# Which edits favor an antibody against serine acetyltransferase?

What is the target? It is serine acetyltransferase from Curtobacterium, possibly one domain of it, an enzyme that makes O-acetylserine on the route to cysteine.

Target sequence: MEIPAHVEIGSGLQVMHRGFGVVLHPRTVIGNNVTIYHGVTIGRGDVWVPEVASALGGFVIHDDAIICAGAKIICARGSLTIGEGAIVGANAVVTKSVPAGEIWAGCPARRIGTR

Where does the binder sit? The site is mostly loops, with a short helical stretch (Glu51 to Ala53) and strand residues such as Val29, Val60 and Ser79. It mixes acids (Glu8, Glu51, Asp63), arginines (Arg27, Arg77) and small or greasy residues (Val49, Ala53, Ala55).

What is the binder? It is an antibody Fv with a heavy chain (HC) and a light chain (LC), each numbered sequentially from its first residue.

Starting design: VH: EVQLVESGGGLVQPGGSLRLSCAASGFTSKYPVIHWVRQAPGKGLEWVAYIYTYTGVTDYADSVKGRFTISADTSKNTAYLQMNSLRAEDTAVYYCSREDRTEYDPYGMQYWGQGTLVTVSS VL: DIQMTQSPSSLSASVGDRVTITCRASQAIYPFFAWYQQKPGKAPKLLIYAADNLQSGVPSRFSGSGSGTDFTLTISSLQPEDFATYYCQSNFDLPTFGQGTKVEIK

This is the structural model for those sequences.
Amino acid sequence: MEIPAHVEIGSGLQVMHRGFGVVLHPRTVIGNNVTIYHGVTIGRGDVWVPEVASALGGFVIHDDAIICAGAKIICARGSLTIGEGAIVGANAVVTKSVPAGEIWAGCPARRIGTR
Amino acid sequence: EVQLVESGGGLVQPGGSLRLSCAASGFTSKYPVIHWVRQAPGKGLEWVAYIYTYTGVTDYADSVKGRFTISADTSKNTAYLQMNSLRAEDTAVYYCSREDRTEYDPYGMQYWGQGTLVTVSS
Amino acid sequence: DIQMTQSPSSLSASVGDRVTITCRASQAIYPFFAWYQQKPGKAPKLLIYAADNLQSGVPSRFSGSGSGTDFTLTISSLQPEDFATYYCQSNFDLPTFGQGTKVEIK
């Protein structure tokens, strides 16, 4: 599991399977009681741009969110938010913010329900 | 010595237009973010717009969306704020500011110009 | 949509006093946070970046702290040149300033 030193993390984070293959972007803020499974990537989509020049604002994973195994949360500009209590399904590719309480899955990820 | 100099402020009637310039000199960084920040008389600071000069990505405060356009000419080390459909509430000192990022470090607006006054009045 | 609330809106203090100013964000944003000083008729000046890092050239009597949503600027021994207005700012995504805190001589 690779977590940059200044990533803000709330209380009660659950990292499943010791976070094998988890990679977080430095501009990530994680709330309380978030669950992250193995193989999750949070990263920028503008990989050809130097990091210091990227227009990425950051990632917010709100309280009680669940990010299932192998999910890819990708943002090329601005911010991307995983809402309070939202669930990102296994191997989902999320490129847009997920509203609170919603369940998103697939590639590209789409709403499939509510929690 | 690094310097940011704003110009183009003045008196304009409601509905009018102005173009502000922010000329930079002495900087060695190639990928700045340029911001415009305004301050109405006796009021606090309000962020207006930014441009990521490497990518050309821009964004705006809701109060100015659709009326203001930020741009940059990197060959002249100058950023611009085109202000259209001006309103009385746009009256303020307009500062340009510069953010030079290091790789992952969160930063603030390290460099500021002196400001240029825009007065929107009939 | 991050809102920044500063407290207090103004304060009076004497030279040598310890001064604290607080700022609360509408959501967790640490460390994407900065403090600025502005004197009348002058441009703002960056004091603290990344919540607790002192900008080059800023006197060591200034310090910042914070976590999650709550941030504090401290001036350990107020000097005559420190009478100014202080602004907090979120720089997570779109910049958002607090309303300011005016520090006046008592």
């Amino acid at each position: 599991m690779e977590i940059p030193a200044h990533v803000e993390i709330g209380s009660g984070l659950q990292v499943m399977h010791r976070g094998f293959g988890v990679v977080l972007h430095p501009r990530t803020v994680i709330g309380n009681n978030v669950t992250i499974y193995h193989g999750v990537t949070i990263g920028r989509g503008d990989v050809w741009v130097p990091e210091v020049a990227s227009a990425l604002g950051g990632f917010v994973i709100h309280d009680d969110a669940i990010i299932c195994a192998g999910a890819k949360i990708i943002c090329a500009r601005g911010s991307l938010t995983i809402g309070e209590g939202a669930i990102v399904g296994a191997n989902a590719v999320v490129t847009k913010s997920v509203p609170a309480g919603e369940i998103w899955a697939g590639c590209p990820a789409r709403r499939i329900g509510t929690r | 010595e690094v310097q940011l100099v704003e110009s183009g402020g003045g008196l304009v009637q409601p509905g009018g237009s102005l173009r502000l310039s922010c000329a930079a000199s002495g900087f060695t960084s190639k990928y700045p973010v340029i911001h415009w920040v305004r301050q109405a008389p006796g009021k606090g600071l309000e962020w207006v717009a930014y441009i990521y000069t490497y990518t050309g990505v821009t964004d705006y405060a809701d109060s100015v969306k659709g009326r203001f356009t930020i741009s940059a000419d990197t060959s002249k080390n100058t950023a611009y704020l085109q202000m259209n459909s001006l309103r009385a509430e746009d009256t303020a000192v307009y500062y340009c500011s510069r953010e030079d990022r290091t790789e992952y470090d969160p930063y603030g607006m390290q460099y500021w110009g002196q400001g240029t006054l825009v007065t929107v009045s009939s | 949509d991050i809102q920044m609330t500063q407290s207090p809106s103004s304060l009076s203090a004497s030279v040598g006093d310890r001064v604290t100013i607080t700022c609360r964000a509408s959501q967790a944003i640490y460390p994407f946070f900065a403090w600025y000083q502005q004197k009348p008729g002058k441009a703002p000046k960056l004091l603290i970046y990344a919540a607790d890092n002192l900008q080059s050239g800023v006197p060591s009597r200034f310090s910042g702290s914070g976590s999650g949503t709550d941030f504090t600027l401290t001036i350990s021994s107020l000097q005559p040149e420190d009478f100014a207005t202080y602004y907090c700012q979120s720089n997570f995504d779109l910049p958002t300033f607090g309303q300011g805190t005016k520090v006046e001589i008592k």

How are edits judged? Both the structures and the rankings of the interface are computed, not measured in a laboratory. Each step edits the best design so far.

## HC Y54D + HC V57I

What if two HC CDR-H2 residues change together? Tyr54 lies against the target's Val49, Pro50 and Ala53, while Val57 rests on Ala55. Y54D puts a small acid in place of a ring; V57I adds a little greasy bulk.

Result: Predicted affinity decreases, so the starting design stays. Neither new side chain is placed with confidence. A likely reason is that a charged aspartate cannot replace the tyrosine's broad contact with apolar residues, though the pair does not separate the two effects.

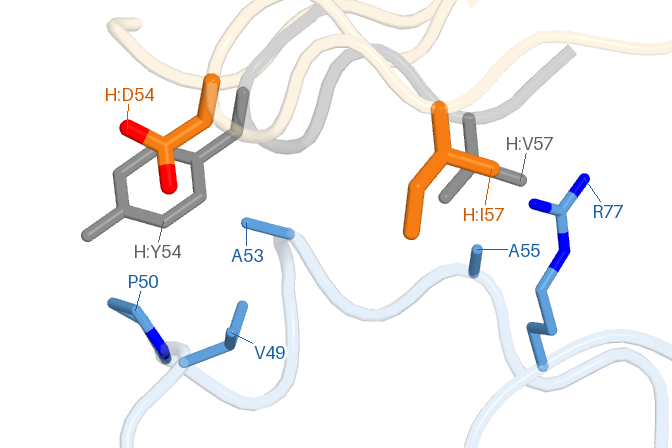
HC Y54D + HC V57I in close-up, with old side chains gray, new ones orange and the target's Val49, Pro50, Ala53, Ala55 and Arg77 blue. Each close-up shows one of several predicted models, with close polar atoms joined by dashes; the discussion ignores those that don't recur across predictions.

## LC P31K + LC F92L

Can the light chain use a longer, charged residue in CDR-L1 and a smaller one in CDR-L3? LC Pro31 makes only marginal contact with the target's His6. LC Phe92 covers Gly58, Phe59 and Val60. P31K brings a flexible positive chain, and F92L trades a ring for a compact greasy group.

Result: The edited design ranks far higher and becomes the best design so far. The Lys31 side chain hydrogen-bonds to the backbone of His6 and lies along Val29; Leu92 contacts Val60 and Ser79. HC Arg101 also gains contacts with Arg27 and Val52 and a hydrogen bond to Glu51's backbone, while LC Tyr30 leaves Glu8. Lysine's reach and polarity plausibly help, but the credit belongs to the pair.

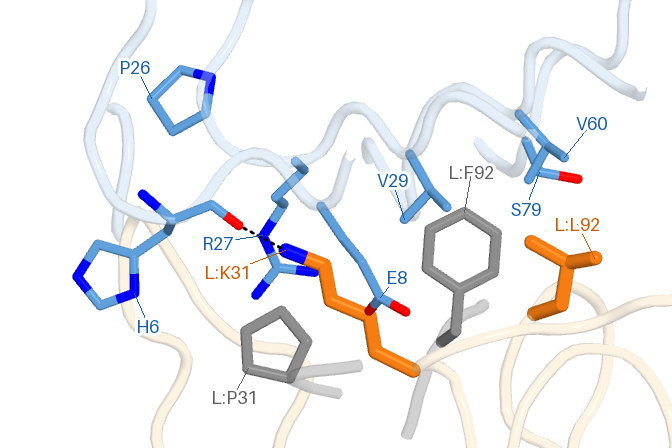
LC P31K + LC F92L in close-up, with the target's His6, Glu8, Pro26, Arg27, Val29, Val60 and Ser79.

## HC Y31K + HC T55P

Does the heavy chain's edge accept a lysine and a proline? HC Tyr31, in CDR-H1, sits on the target's Val52 and Ala53; HC Thr55, in CDR-H2, touches Val49. Y31K swaps a ring for a charge, and T55P swaps a small polar residue for a rigid one.

Result: This is a far poorer predicted binder, and it is not carried forward. The model settles on no reliable position for either new residue. Losing an aromatic surface over small apolar residues may explain part of the drop; proline's share is unknown.

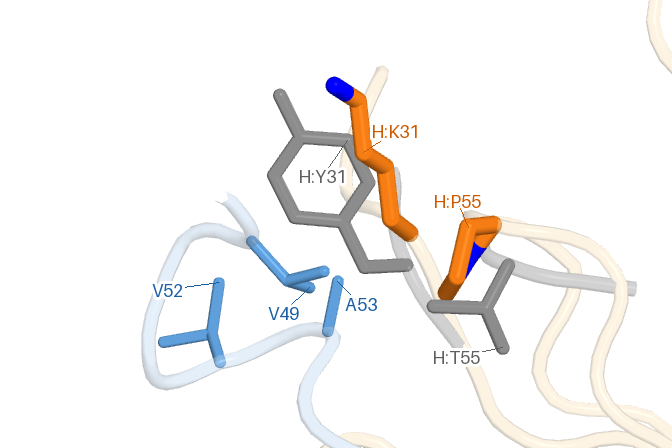
HC Y31K + HC T55P in close-up, with the target's Val49, Val52 and Ala53.

## HC R101S + HC E103P

How much rests on two charged residues in CDR-H3? HC Arg101 forms a salt bridge with the target's Glu51, hydrogen-bonds to the backbone of Glu51, Ser54 and Leu56, and contacts Arg27 despite their like charges. HC Glu103 touches Pro26 and Glu51, an acid beside an acid, and its backbone hydrogen-bonds to Arg27. R101S leaves a short hydroxyl, and E103P a rigid, uncharged ring.

Result: A large predicted loss follows, and the best design so far is unchanged. Neither replacement has a dependable modelled position. Serine is too short and neutral to stand in for arginine, which probably matters here, although E103P may contribute too.

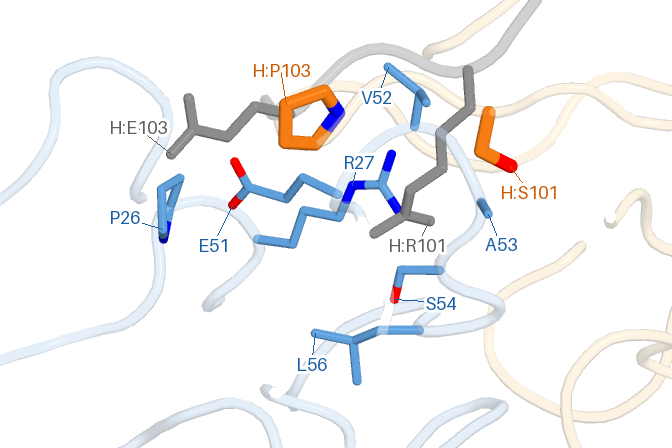
HC R101S + HC E103P in close-up, with the target's Pro26, Arg27, Glu51, Val52, Ala53, Ser54 and Leu56.

## HC R101L + LC Y30F

Could greasy bulk replace arginine, and could a tyrosine lose its hydroxyl? HC Arg101 holds the same salt bridge and backbone hydrogen bonds. LC Tyr30, in CDR-L1, lies against the target's Val29, Gly31, Val60 and His62, with a hydrogen bond to His62. R101L keeps size but drops charge; Y30F keeps the ring but drops the hydroxyl.

Result: Predicted affinity decreases sharply, and the edits are set aside. Neither new side chain is modelled with certainty. Both edits remove polar groups that had partners, a reasonable explanation that cannot be divided between them.

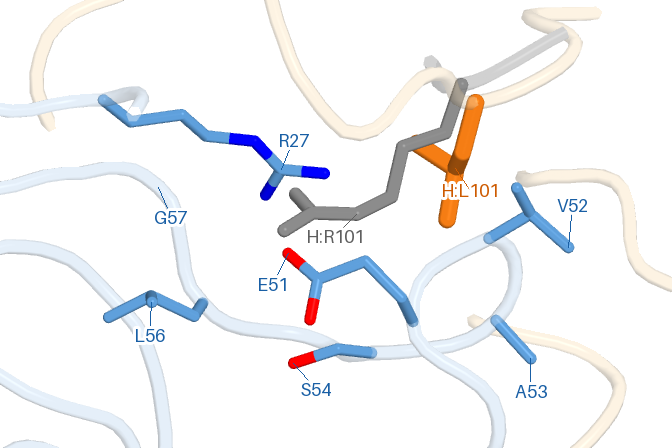
HC R101L in close-up, with the target's Arg27, Glu51, Val52, Ala53, Ser54, Leu56 and Gly57.

## HC Y52D + LC Y30N

What if a tyrosine on each chain becomes small and polar? HC Tyr52, in CDR-H2, covers the target's Ser54 and Ala55; LC Tyr30 has the contacts just described. Y52D introduces an acid, Y30N a short amide.

Result: The double edit ranks far lower, so both tyrosines remain. The new residues have no trustworthy placement. Both lose aromatic surface, which likely costs contact, but the step cannot say which loss weighs more.

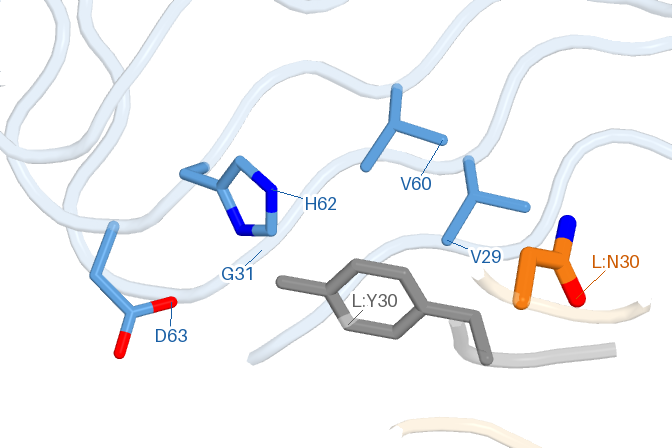
LC Y30N in close-up, with the target's Val29, Gly31, Val60, His62 and Asp63.

## HC V33A

Does trimming a residue behind the interface matter? HC Val33, in CDR-H1, has no steady contact with the target, and V33A only makes it smaller.

Result: The ranking is essentially unchanged, and valine stays. Ala33 also touches nothing on the target. Elsewhere, LC Tyr30 moves from His62 to Glu8, LC Asp93 loses its hydrogen bond to Ser79, and HC Val57 gains Arg77. With no direct contact at stake, a small effect is unsurprising.

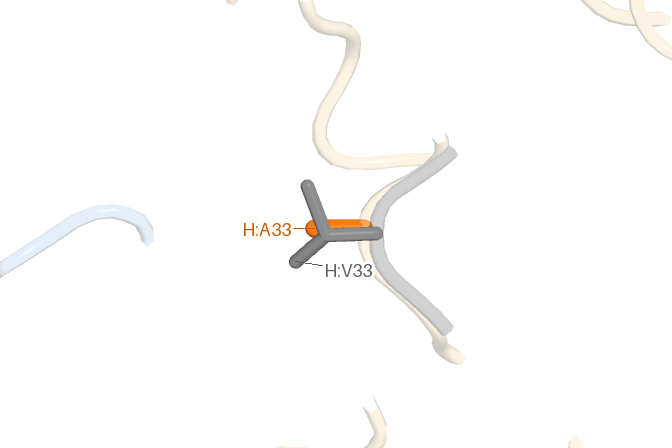
HC V33A in close-up, with no target residue near enough to be drawn.

## HC V57N + LC D93R

Can polarity and charge be changed at two more contacts? HC Val57 rests on the target's Ala55, and the side chain of LC Asp93, in CDR-L3, hydrogen-bonds to Ser79. V57N makes the first polar; D93R reverses the second's charge and lengthens it.

Result: A far poorer predicted binder emerges, and neither edit is kept. Both new side chains lack a confident placement. Asparagine suits an alanine contact less well than valine, and arginine is much bulkier than aspartate; either could be responsible.

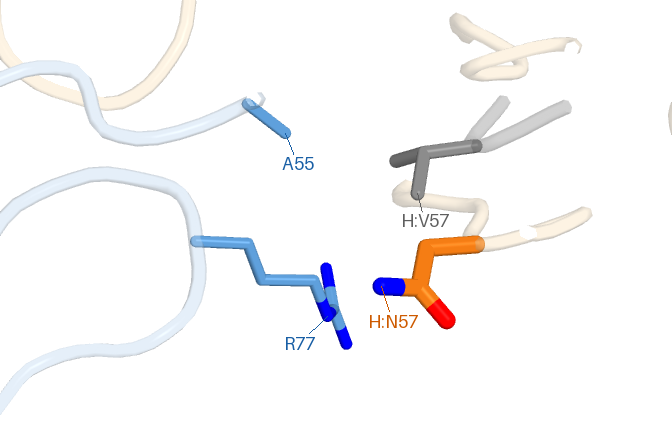
HC V57N in close-up, with the target's Ala55 and Arg77.

## LC A51K

Can an idle CDR-L2 position be put to work? LC Ala51 has no steady target contact. A51K, made alone, offers a long positive chain.

Result: The edit ranks higher and is carried forward. Lys51 forms a salt bridge with the target's Glu8. LC Tyr30 now touches Glu8 and gives up His62. The opposite charges of Lys51 and Glu8 are the likely source of the predicted gain.

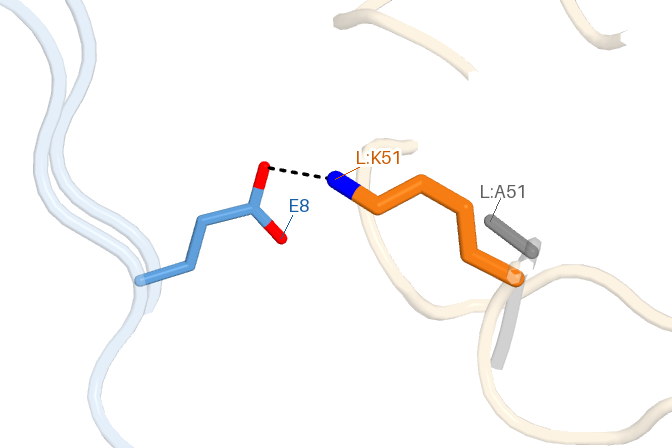
LC A51K in close-up, with the target's Glu8.

## HC E103S + LC A28K

What if an acid leaves CDR-H3 while a lysine enters CDR-L1? HC Glu103 now touches the target's Glu51, and LC Ala28 only grazes His62. E103S removes a negative charge; A28K adds a positive one.

Result: Predicted affinity increases, giving a new best design so far. Lys28 forms a salt bridge with Asp63, and the backbone of Ser103 hydrogen-bonds to Arg27. HC Tyr104 gains contacts with Arg27 and Glu51, while HC Arg101 loses some of its own. Better charge matching fits both edits, but their shares remain unseparated.

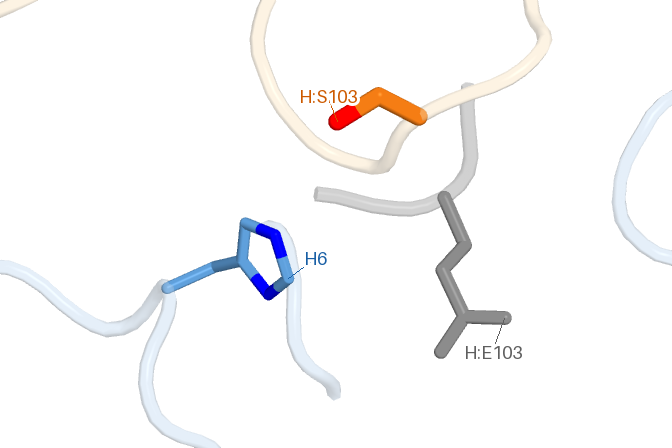
HC E103S in close-up, the old binder laid onto the new pose, with the target's His6.

## HC K30E + HC R101K

Will another positive residue serve at HC 101, alongside a charge reversal nearby? HC Lys30, in CDR-H1, has no steady target contact. HC Arg101 hydrogen-bonds to the backbone of the target's Ser54 and Leu56, near like-charged Arg27. K30E makes the first acidic; R101K keeps the second's charge.

Result: There is a predicted loss, and the edits are dropped. Lys101 keeps both backbone hydrogen bonds and touches Arg27, while Glu30 contacts nothing. HC Tyr104 loses its contacts with Arg27 and Glu51, a shift that may matter, though the pair hides the cause.

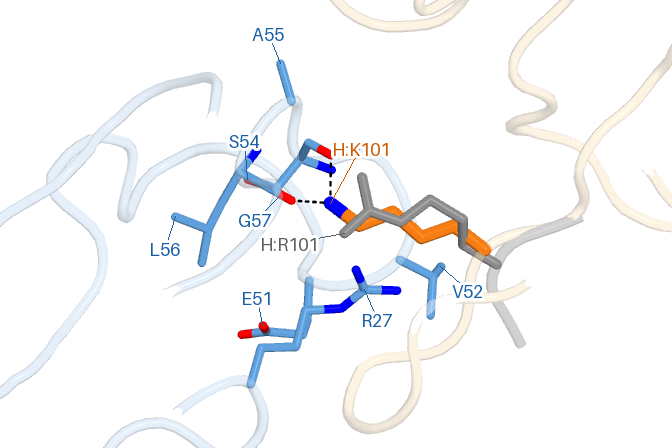
HC R101K in close-up, with the target's Arg27, Glu51, Val52, Ser54, Ala55, Leu56 and Gly57.

## HC E99T + HC Y107T

Do the ends of CDR-H3 matter when they do not touch the target? HC Glu99 and HC Tyr107 both lack steady contacts. E99T and Y107T make each a small polar residue.

Result: The design holds level with its parent, which is retained. Neither threonine meets the target, so little direct effect is expected.

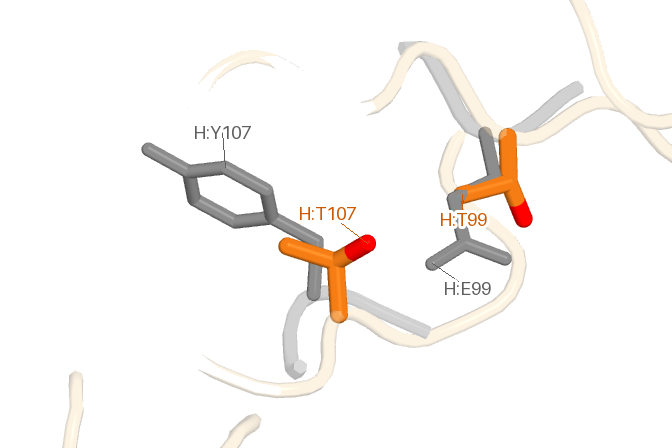
HC E99T + HC Y107T in close-up, with no target residue near enough to be drawn.

## HC R101K + LC N53K

Does lysine at HC 101 fare differently beside a new light-chain lysine? HC Arg101 has the contacts described above; LC Asn53, in CDR-L2, has none that are steady. N53K adds a positive charge there.

Result: Predicted affinity is about the same, and the parent stays. Lys101 retains the hydrogen bonds to Ser54 and Leu56, and Lys53 finds no steady partner. Keeping the positive charge at 101 may explain the small change.

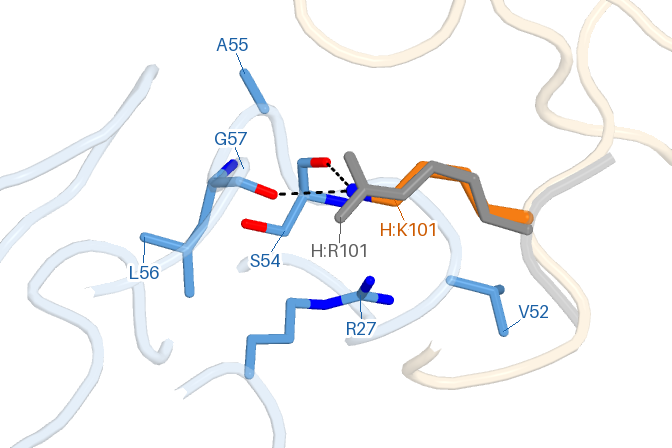
HC R101K in close-up, with the target's Arg27, Val52, Ser54, Ala55, Leu56 and Gly57.

## HC R101K

And lysine at HC 101 on its own? The starting contacts are again Arg101's hydrogen bonds to the backbone of the target's Ser54 and Leu56.

Result: Alone, the edit is a poorer predicted binder, and arginine stays. Lys101 keeps those bonds and even touches Arg27 and Val52, but HC Ser103 loses its backbone hydrogen bond to Arg27 and HC Tyr104 its contact there. Those losses may outweigh the gains; the contacts do not explain why adding LC N53K leaves the ranking level.

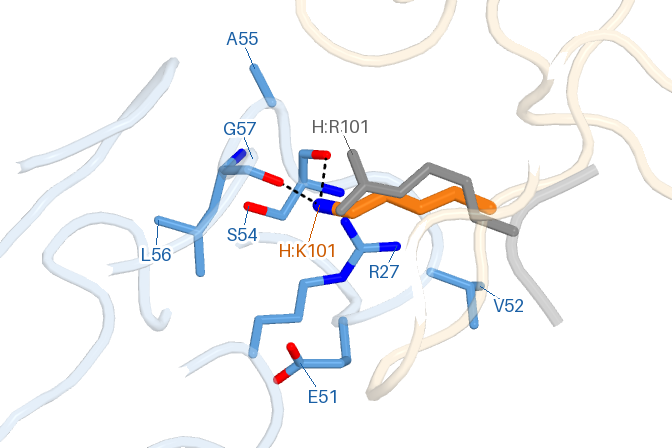
HC R101K in close-up, with the target's Arg27, Glu51, Val52, Ser54, Ala55, Leu56 and Gly57.

## HC K30E

Does reversing the charge at HC 30 matter by itself? HC Lys30 has no steady target contact, and K30E replaces it with an acid.

Result: The ranking barely moves, and lysine is kept. Glu30 also stays free of the target, consistent with a position that has little direct role.

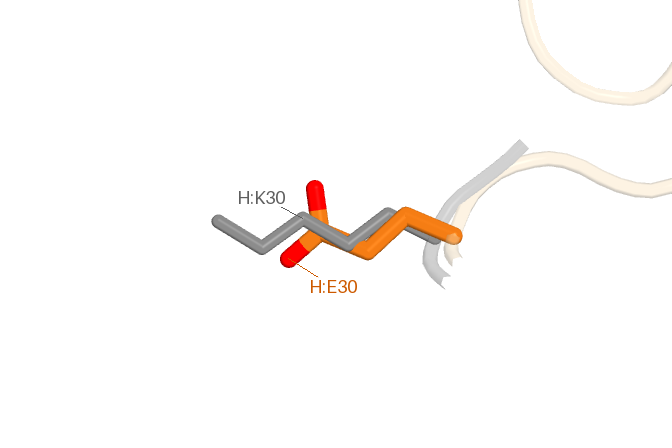
HC K30E in close-up, with no target residue near enough to be drawn.

## The final design

Which design leads at the end? It is the one carrying LC P31K + LC F92L + LC A51K + HC E103S + LC A28K, and it is predicted to be far better than the start.

Final design: VH: EVQLVESGGGLVQPGGSLRLSCAASGFTSKYPVIHWVRQAPGKGLEWVAYIYTYTGVTDYADSVKGRFTISADTSKNTAYLQMNSLRAEDTAVYYCSREDRTSYDPYGMQYWGQGTLVTVSS VL: DIQMTQSPSSLSASVGDRVTITCRASQKIYKFFAWYQQKPGKAPKLLIYAKDNLQSGVPSRFSGSGSGTDFTLTISSLQPEDFATYYCQSNLDLPTFGQGTKVEIK

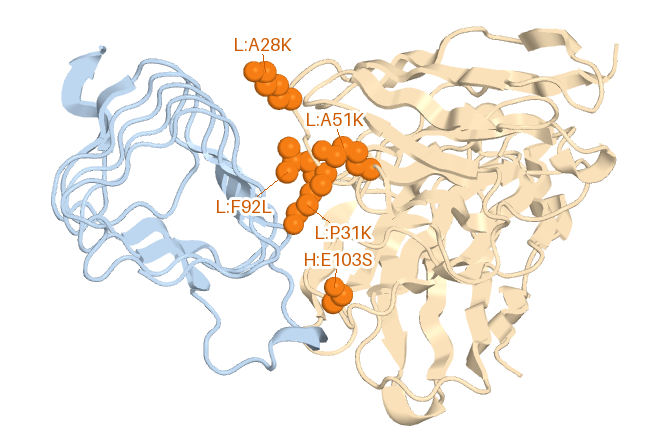
The whole final complex, with the target pale blue, the binder pale orange and the side chains that differ from the start as orange spheres.

## What does this target want from a binder?

On the light chain, the predictions favor lysines facing acids. LC Lys51 opposite Glu8 is the clearest case, because it was tested alone. LC Lys28 opposite Asp63 and LC Lys31 at His6 fit the pattern, but each arrived with another edit, as did the compact LC Leu92 on Val60.

On the heavy chain, they favor keeping the aromatic residues Tyr31, Tyr52 and Tyr54 over the small and apolar surface from Val49 to Ala55, with greasy Val57 beside them. Every replacement tried there ranks lower, always within a pair. LC Tyr30, next to His62, carries the same caution.

HC 101 wants a long, positive side chain that reaches the backbone of Ser54 and Leu56. Arginine is the safest choice; lysine ranges from level to worse, and serine and leucine appear only in pairs that rank far lower. At HC 103, serine is acceptable in a winning pair, and proline appears in a losing one.

What should be avoided? The predictions disfavor pairs that put acids in place of the CDR-H2 tyrosines, or that replace LC Asp93 with arginine. Edits at HC 30, 33, 99 and 107, away from the target, change little.